# Side-chain substitutions in a minibinder against Bardet-Biedl syndrome 4

The target was a sequence from Bardet-Biedl syndrome 4, a subunit of the BBSome complex that traffics proteins in cilia. Its binding site was mostly helical, with hydrophobic side chains lying among glutamines, glutamates and lysines, and a proline-containing loop alongside.

Target sequence: LAWCIYYSWFLSFQVSSSPAATEPTKPRPKKAPELPLLERKNWLIYLLYVRRDYEECKAVIKEQLQESQGLCEYAVYVQALIFRLEGKIQESLELFQTCSILNPRSADNLKQVARSLFLLGKHKAAIEVYNEAAKLDEKDWEIS

Starting minibinder, 79 residues: GYAAIYREGSRRAKAIAKRNGGKISMEEAFQVMQSVGERHAAEAAAQDDDEDSEETYRIYTMLAFVIFQREYPELIENQ

Structure prediction before any mutation:
């Protein structure tokens, strides 16, 4: 697994980029007519995932991650969902952790980490992560 | 647990930022949280307390890093 590679690469890149449209299992990504090329593939990834075309979805995810040097949160997120469907819970957990590092603003990424921890039987850690995720939802809602 | 790691890690990261003109890089912030988490993992192993795995402390390190960035965005050196 490439989690350490993702993290090292992310730190060496040192960009606090604007959030990509990356809330895949709830709202669909924005449609693509005027989006940058990398964001256009996010729509295709979403479409393939909801159609349950998982092998083609994984192929497009691989292409997008190659083009984004591993920084496309949405592609990582959907790959983590597919791992979970395949019963590969540990691999899924590692990718949701990567999502949380790539986009710290998403409480959903932390909730997915917590769900994965719960599925692995790590209930104390799952509760800790979930409680912090819930705090982020409260702060984001109140925003200014 | 997590709370102790976050409290110690955030205090250390803020001290580094103060010495560095008010900023800490993301690499430094993660390294601080990792160092604190590794020490707590070592202490738990020495007490023969098997309820927490090294993976659990890695999760807590990630969580502390993520939360620190959200709570103190003004301290993070971007670029």
């Amino acid at each position: 697994l490439a989690w350490c590679i993702y993290y090292s690469w992310f730190l060496s890149f040192q960009v606090s980029s604007s959030p990509a449209a990356t809330e895949p299992t709830k709202p669909r990504p924005k449609k693509a007519p005027e989006l940058p090329l990398l964001e256009r593939k996010n729509w295709l990834i979403y479409l393939l995932y909801v159609r349950r075309d998982y092998e083609e979805c994984k192929a497009v995810i691989k292409e997008q991650l190659q083009e984004s040097q591993g920084l496309c949160e949405y592609a990582v997120y959907v790959q983590a969902l597919i791992f979970r469907l395949e019963g590969k819970i540990q691999e899924s957990l590692e990718l949701f952790q990567t999502c949380s590092i790539l986009n710290p603003r998403s409480a959903d990424n932390l909730k997915q980490v917590a769900r994965s921890l719960f599925l692995l039987g790590k209930h104390k850690a799952a509760i800790e992560v979930y409680n912090e995720a819930a705090k982020l939802d409260e702060k984001d809602w109140e925003i200014s | 647990g997590y709370a102790a790691i976050y409290r110690e890690g955030s205090r250390r990261a803020k001290a580094i930022a103060k010495r560095n003109g008010g900023k800490i890089s993301m690499e430094e912030a993660f390294q601080v949280m990792q160092s604190v988490g590794e020490r707590h993992a070592a202490e738990a192993a020495a007490q023969d307390d098997d309820e927490d795995s090294e993976e659990t402390y890695r999760i807590y390190t990630m969580l502390a890093f993520v939360i620190f960035q959200r709570e103190y965005p003004e301290l993070i050196e971007n670029q």

The binder met this site mainly through helix 3. In each trial, a script made substitutions in the best design so far, and the variant was compared with that design. All structures and outcomes were computational predictions, and none was confirmed by experiment.

## The middle of helix 3

Trial 1 combined Leu63Phe and Gln79Glu. Binder Leu63, in helix 3, had rested against target Leu110, Val129 and Glu132, while the terminal Gln79 had no stable contact. The variant ranked far lower and was discarded. It could not be placed reliably on the target. An aromatic ring may have been too bulky for the leucine's space, although this trial did not separate the substitutions.

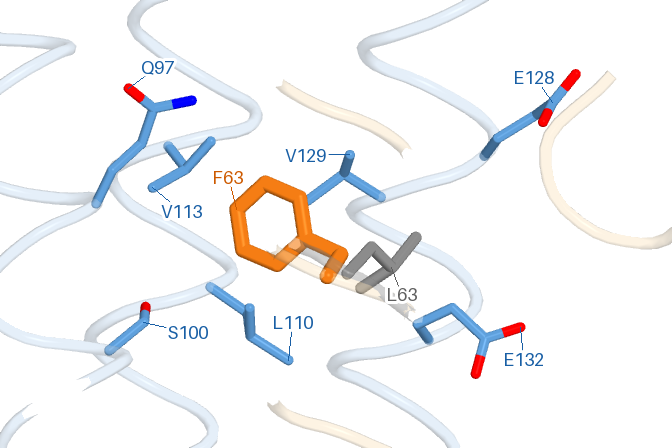
Leu63Phe near target Leu110, Val129 and Glu132, with the old side chain gray, the new one orange and target residues blue. In every panel, a dashed line is a polar contact in that particular model; the text goes by what most predictions agree on, which may be fewer bonds.

Trial 2 made Tyr60Phe and Phe65Ala in helix 3, where the tyrosine had touched target Ala125 and Glu128, and the phenylalanine target Ile101. The pair was predicted to be strongly deleterious. Phe60 kept the tyrosine's partners, but Ala65 no longer reached the target. Binder Met62 also traded target Leu110 for Gln97. Lost hydrophobic cover over Ile101 was a plausible cause, though the missing hydroxyl may have contributed.

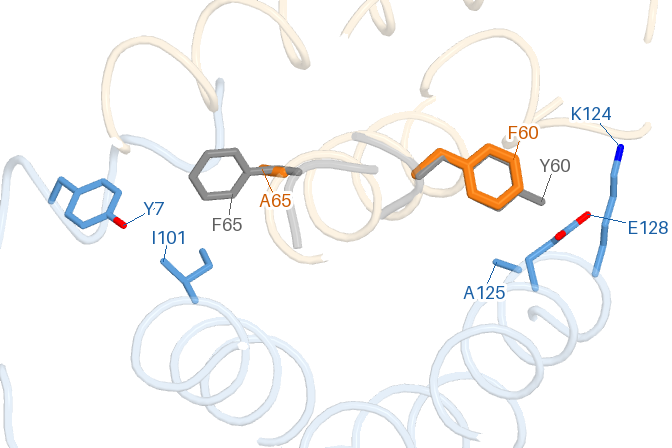
Tyr60Phe and Phe65Ala with target Ile101, Ala125 and Glu128.

## Helix 2 and the following loop

In trial 3, Phe30Leu replaced a helix 2 residue that lay against target Tyr7, and Glu51Phe replaced a loop residue with no lasting contact. The variant underperformed in silico. Leu30 met target Leu1 instead, and Phe51 found no partner. Either losing the ring at position 30 or exposing a hydrophobic group on the loop could have been responsible.

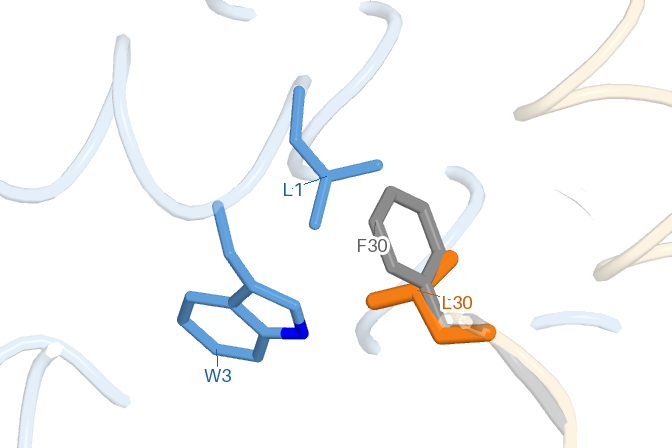
Phe30Leu near target Leu1 and Trp3, with the old binder laid onto the new pose.

Trial 4 paired Glu27Gln in helix 2 with Glu51Asp. Binder Glu27 had only grazed target Leu11 and Ser12, and Glu51 had no regular partner. The substitutions were predicted to be neutral and were not kept. Gln27 brushed target Val15 and Asp51 stayed unengaged, as might be expected of conservative changes at the periphery.

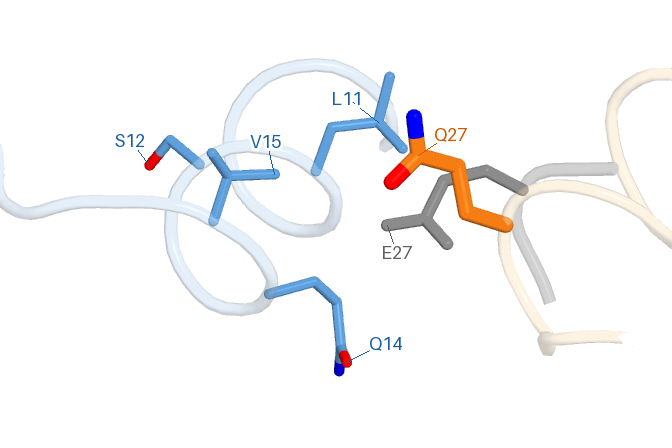
Glu27Gln beside target Leu11, Ser12, Gln14 and Val15.

## Helix 3 and the interface margins

Trial 5 introduced Leu63Glu alone, at the binder position that contacted target Leu110, Val129 and Glu132. This was expected to reduce affinity greatly. No dependable binding arrangement emerged, probably because a carboxylate was costly to bury beside hydrophobic residues and would be repelled by Glu132.

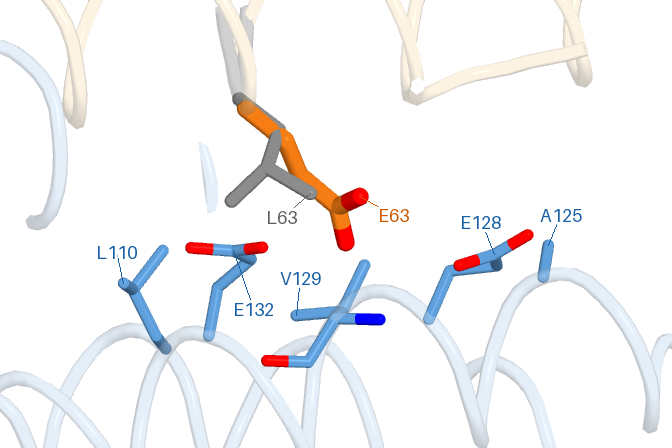
Leu63Glu laid onto the earlier design's pose, among target Leu110, Glu128, Val129 and Glu132.

Trial 6 made Gln69Arg farther along helix 3, where the glutamine had leaned on target Pro104. The variant ranked higher and became the best design so far. Arg69 retained that contact and formed a hydrogen bond to the backbone of target Ile101. Binder Met62 also gained contact with target Gln97, and binder Val66 with Ile101. The longer arginine probably brought a hydrogen-bond donor within reach of the backbone carbonyl.

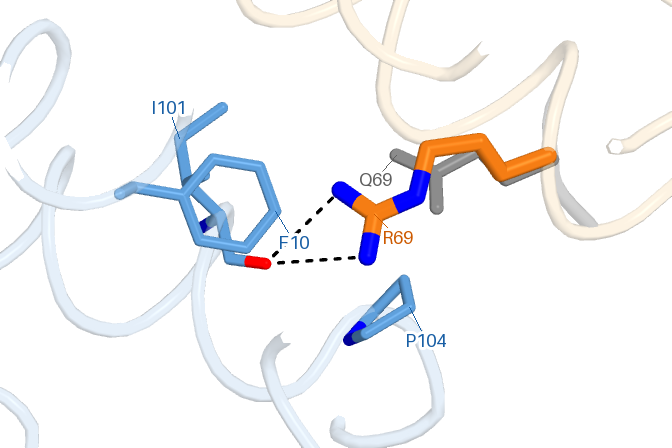
Gln69Arg with target Phe10, Ile101 and Pro104.

With Arg69 carried forward, trial 7 tested Glu27Arg at a helix 2 residue that only skimmed target Leu11. The charge reversal was predicted to be deleterious. Arg27 had no stable target partner, and the contacts did not explain the decline.

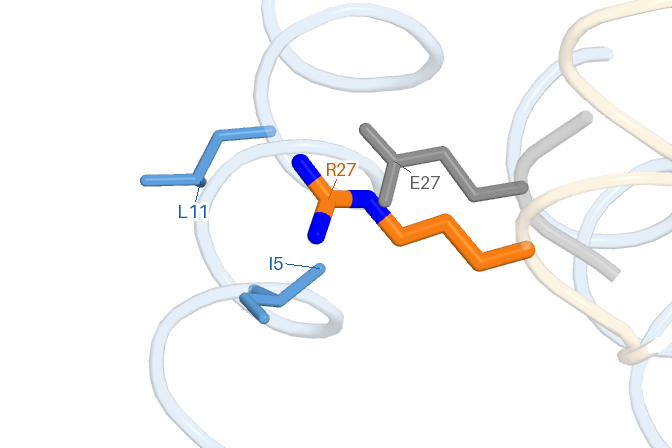
Glu27Arg near target Ile5 and Leu11.

Trial 8 made Tyr57Lys at a helix 3 position with no persistent target contact. The ranking was essentially unchanged, so the tyrosine stayed. Lys57 was likewise unengaged. A salt bridge appeared between binder Glu71 and target Lys139, but brought no evident net benefit.

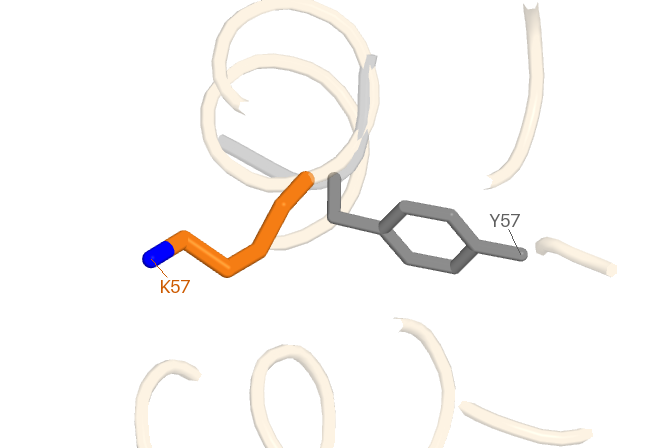
Tyr57Lys, with no target residue close enough to be drawn.

In trial 9, Leu63Lys placed a positive charge where the leucine had met target Leu110, Val129 and Glu132. The variant underperformed severely in silico, and its position on the target was left uncertain. Although lysine could in principle pair with a nearby glutamate, the result suggested that this partly hydrophobic patch accommodated neither sign of charge.

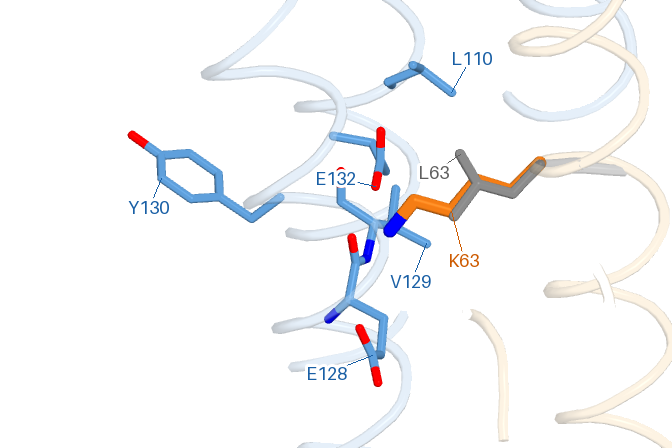
Leu63Lys laid onto the earlier design's pose, near target Leu110, Glu128, Val129 and Glu132.

## The contact faces of helices 2 and 3

Trial 10 combined Phe30Tyr and Ile67Arg. Binder Phe30 had contacted target Tyr7, and binder Ile67 target Glu132. Together the substitutions were expected to enhance affinity, and both joined Arg69 in the best design so far. The binder shifted, bringing Tyr30 onto target Ile101 and its own Met26 onto target Pro104, while binder Tyr2 left Glu132. Arg67 still lay against Glu132, where a positive charge may have suited the acidic surroundings, although it formed no salt bridge. Neither substitution could be credited alone.

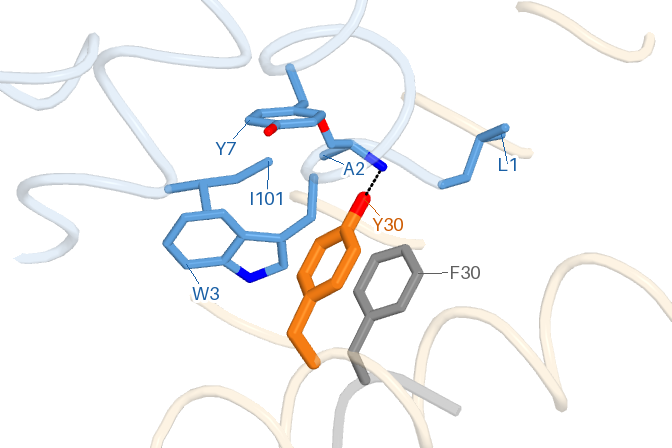
Phe30Tyr with target Trp3, Tyr7 and Ile101.

Trial 11 made Val66Pro within helix 3, where the valine had touched target Pro104 and Leu110. A large reduction in affinity was predicted. Pro66 contacted target Ile101 and Pro104 in a shifted pose, and binder Met26 and Tyr30 lost their hold on those residues. New hydrogen bonds to target Gln97 and Ile101 did not compensate. Proline lacks a backbone amide hydrogen and probably distorted the main binding helix.

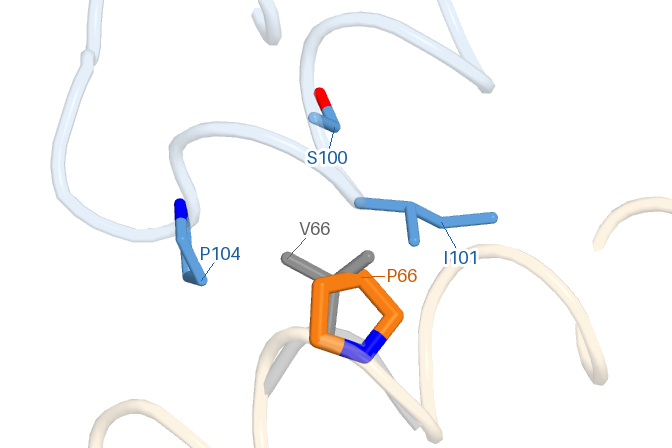
Val66Pro near target Ser100, Ile101 and Pro104, with the old binder laid onto the new pose.

Trial 12 joined Leu63Ile with the reversion Arg67Ile. The leucine had sat against target Leu110, Glu128, Val129 and Glu132, and the arginine against Glu132. This variant ranked much lower. Both isoleucines touched Glu132, and Ile63 kept Val129 but lost Leu110 and Glu128. The binder also moved, and its Met26 and Phe65 left target Pro104. Branching nearer the backbone may have spoiled the fit at position 63, but removal of the arginine could also have mattered.

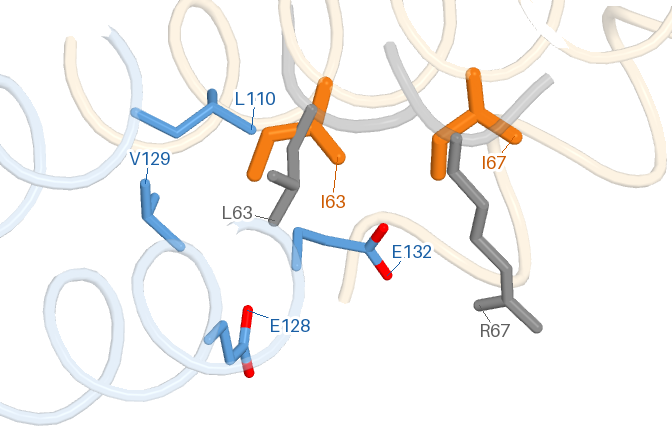
Leu63Ile and Arg67Ile with target Leu110, Glu128, Val129 and Glu132.

## The polar rim

Trial 13 made Glu27Ser and Arg69Leu. Binder Glu27 had no stable contact at this stage, while Arg69 lay against target Pro104 and the like-charged Arg105. The pair was predicted to be neutral and was not adopted. Leu69 kept Pro104, and the pose shifted: binder Tyr2 gained a hydrogen bond to target Glu132, while binder Glu55 lost one to target Gln90, and Met26 and Tyr30 lost their packing. Such losses may have offset any relief of charge repulsion.

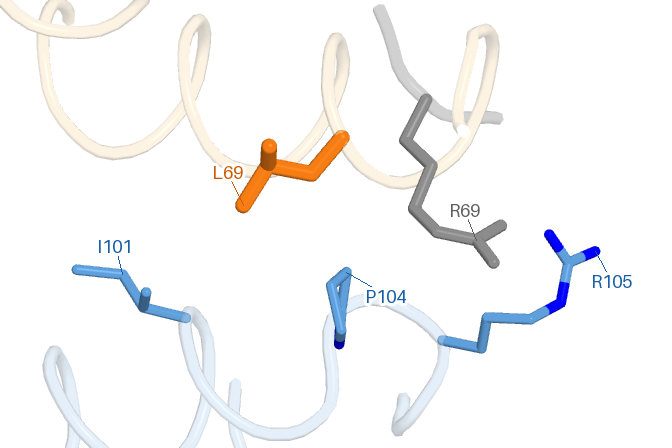
Arg69Leu beside target Ile101, Pro104 and Arg105.

Trial 14 tested Arg58Lys at a helix 3 residue in marginal contact with target Gln97. The variant ranked about level with the best design so far, which was retained. Lys58 made the same glancing contact, so preserving the charge at a lightly engaged position apparently changed little.

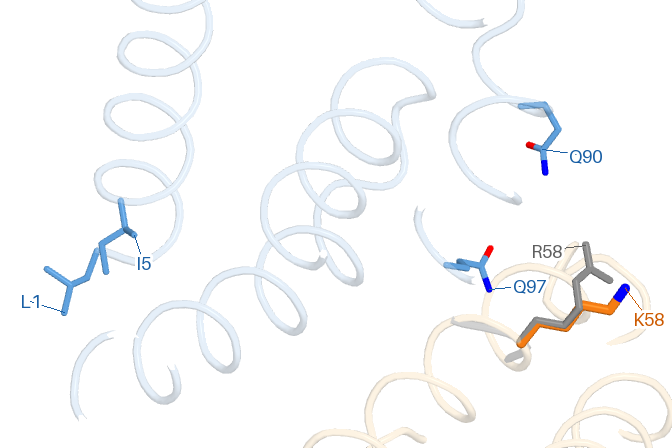
Arg58Lys near target Gln90 and Gln97.

## Helix 3 opposite target Glu132

Trial 15 made Leu63Phe by itself, replacing the leucine that met target Leu110, Glu128, Val129 and Glu132. The substitution was predicted to be highly deleterious, and no trustworthy complex was obtained. Phenylalanine alone was therefore enough to disrupt the modelled interface, which supported the steric reading of trial 1.

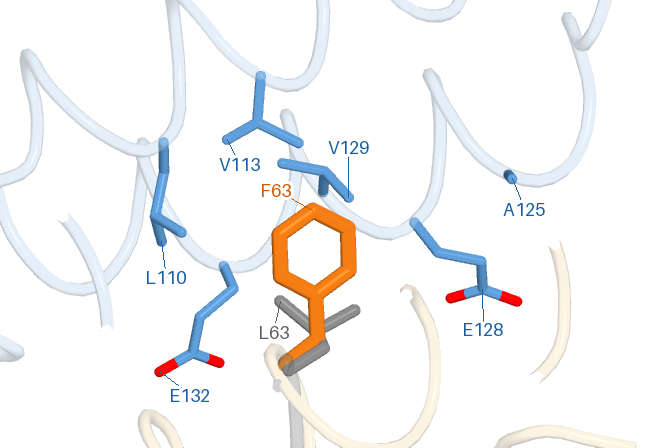
Leu63Phe laid onto the earlier design's pose, among target Leu110, Val113, Val129 and Glu132.

Trial 16 introduced Arg67Tyr where the arginine had rested on target Glu132. The variant underperformed in silico by a wide margin and had no well-defined placement. Because both isoleucine and arginine had been accommodated here, the broad, rigid ring seemed a likelier cause than the loss of charge alone.

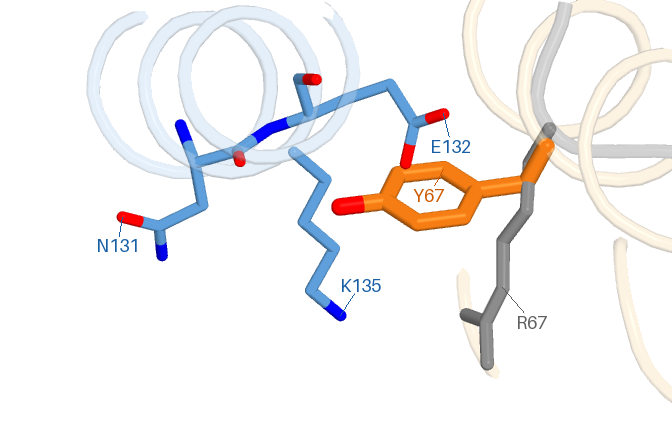
Arg67Tyr laid onto the earlier design's pose, near target Asn131, Glu132 and Lys135.

## The whole interface

The best design overall came from trial 10 and carried Phe30Tyr, Ile67Arg and Gln69Arg. It ranked higher than the starting design, and its interface was predicted with confidence.

Final sequence: GYAAIYREGSRRAKAIAKRNGGKISMEEAYQVMQSVGERHAAEAAAQDDDEDSEETYRIYTMLAFVRFRREYPELIENQ

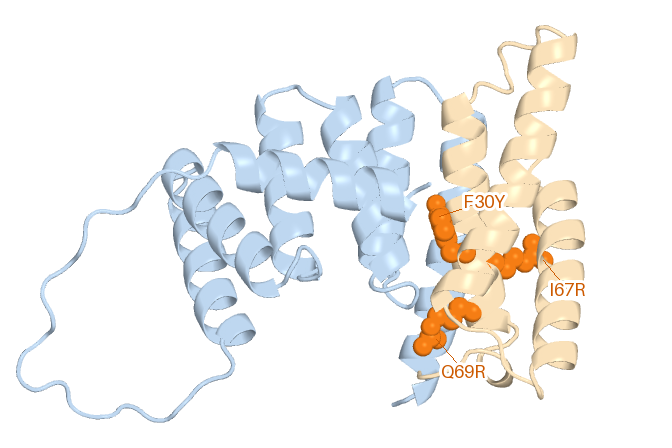
The final complex, with the target pale blue, the binder pale orange and the side chains that differ from the start as orange spheres.

The predictions favored an unbroken helix 3 with a hydrophobic face, formed by binder Ile59, Met62, Leu63, Phe65 and Val66, over target Leu93, Ile101, Pro104, Leu110, Val113, Leu117 and Val129. Position 63 favored leucine: phenylalanine, glutamate and lysine each ranked far lower, as did isoleucine alongside Arg67Ile. Binder Ile59 and Met62 were never varied, nor were the polar links from binder Ser53, Glu55 and Arg70 to target Lys122, Gln90 and Glu132, respectively.

Around that core, the predictions favored arginine over glutamine at binder position 69, although leucine was later tolerated together with Glu27Ser. They also favored Tyr30 and Arg67 as a pair, against target Ile101 and Glu132. They argued against proline at binder position 66, tyrosine at 67 and arginine at 27, and against combining Tyr60Phe with Phe65Ala or Phe30Leu with Glu51Phe. The other polar substitutions at peripheral positions 27, 51, 57 and 58 made little predicted difference.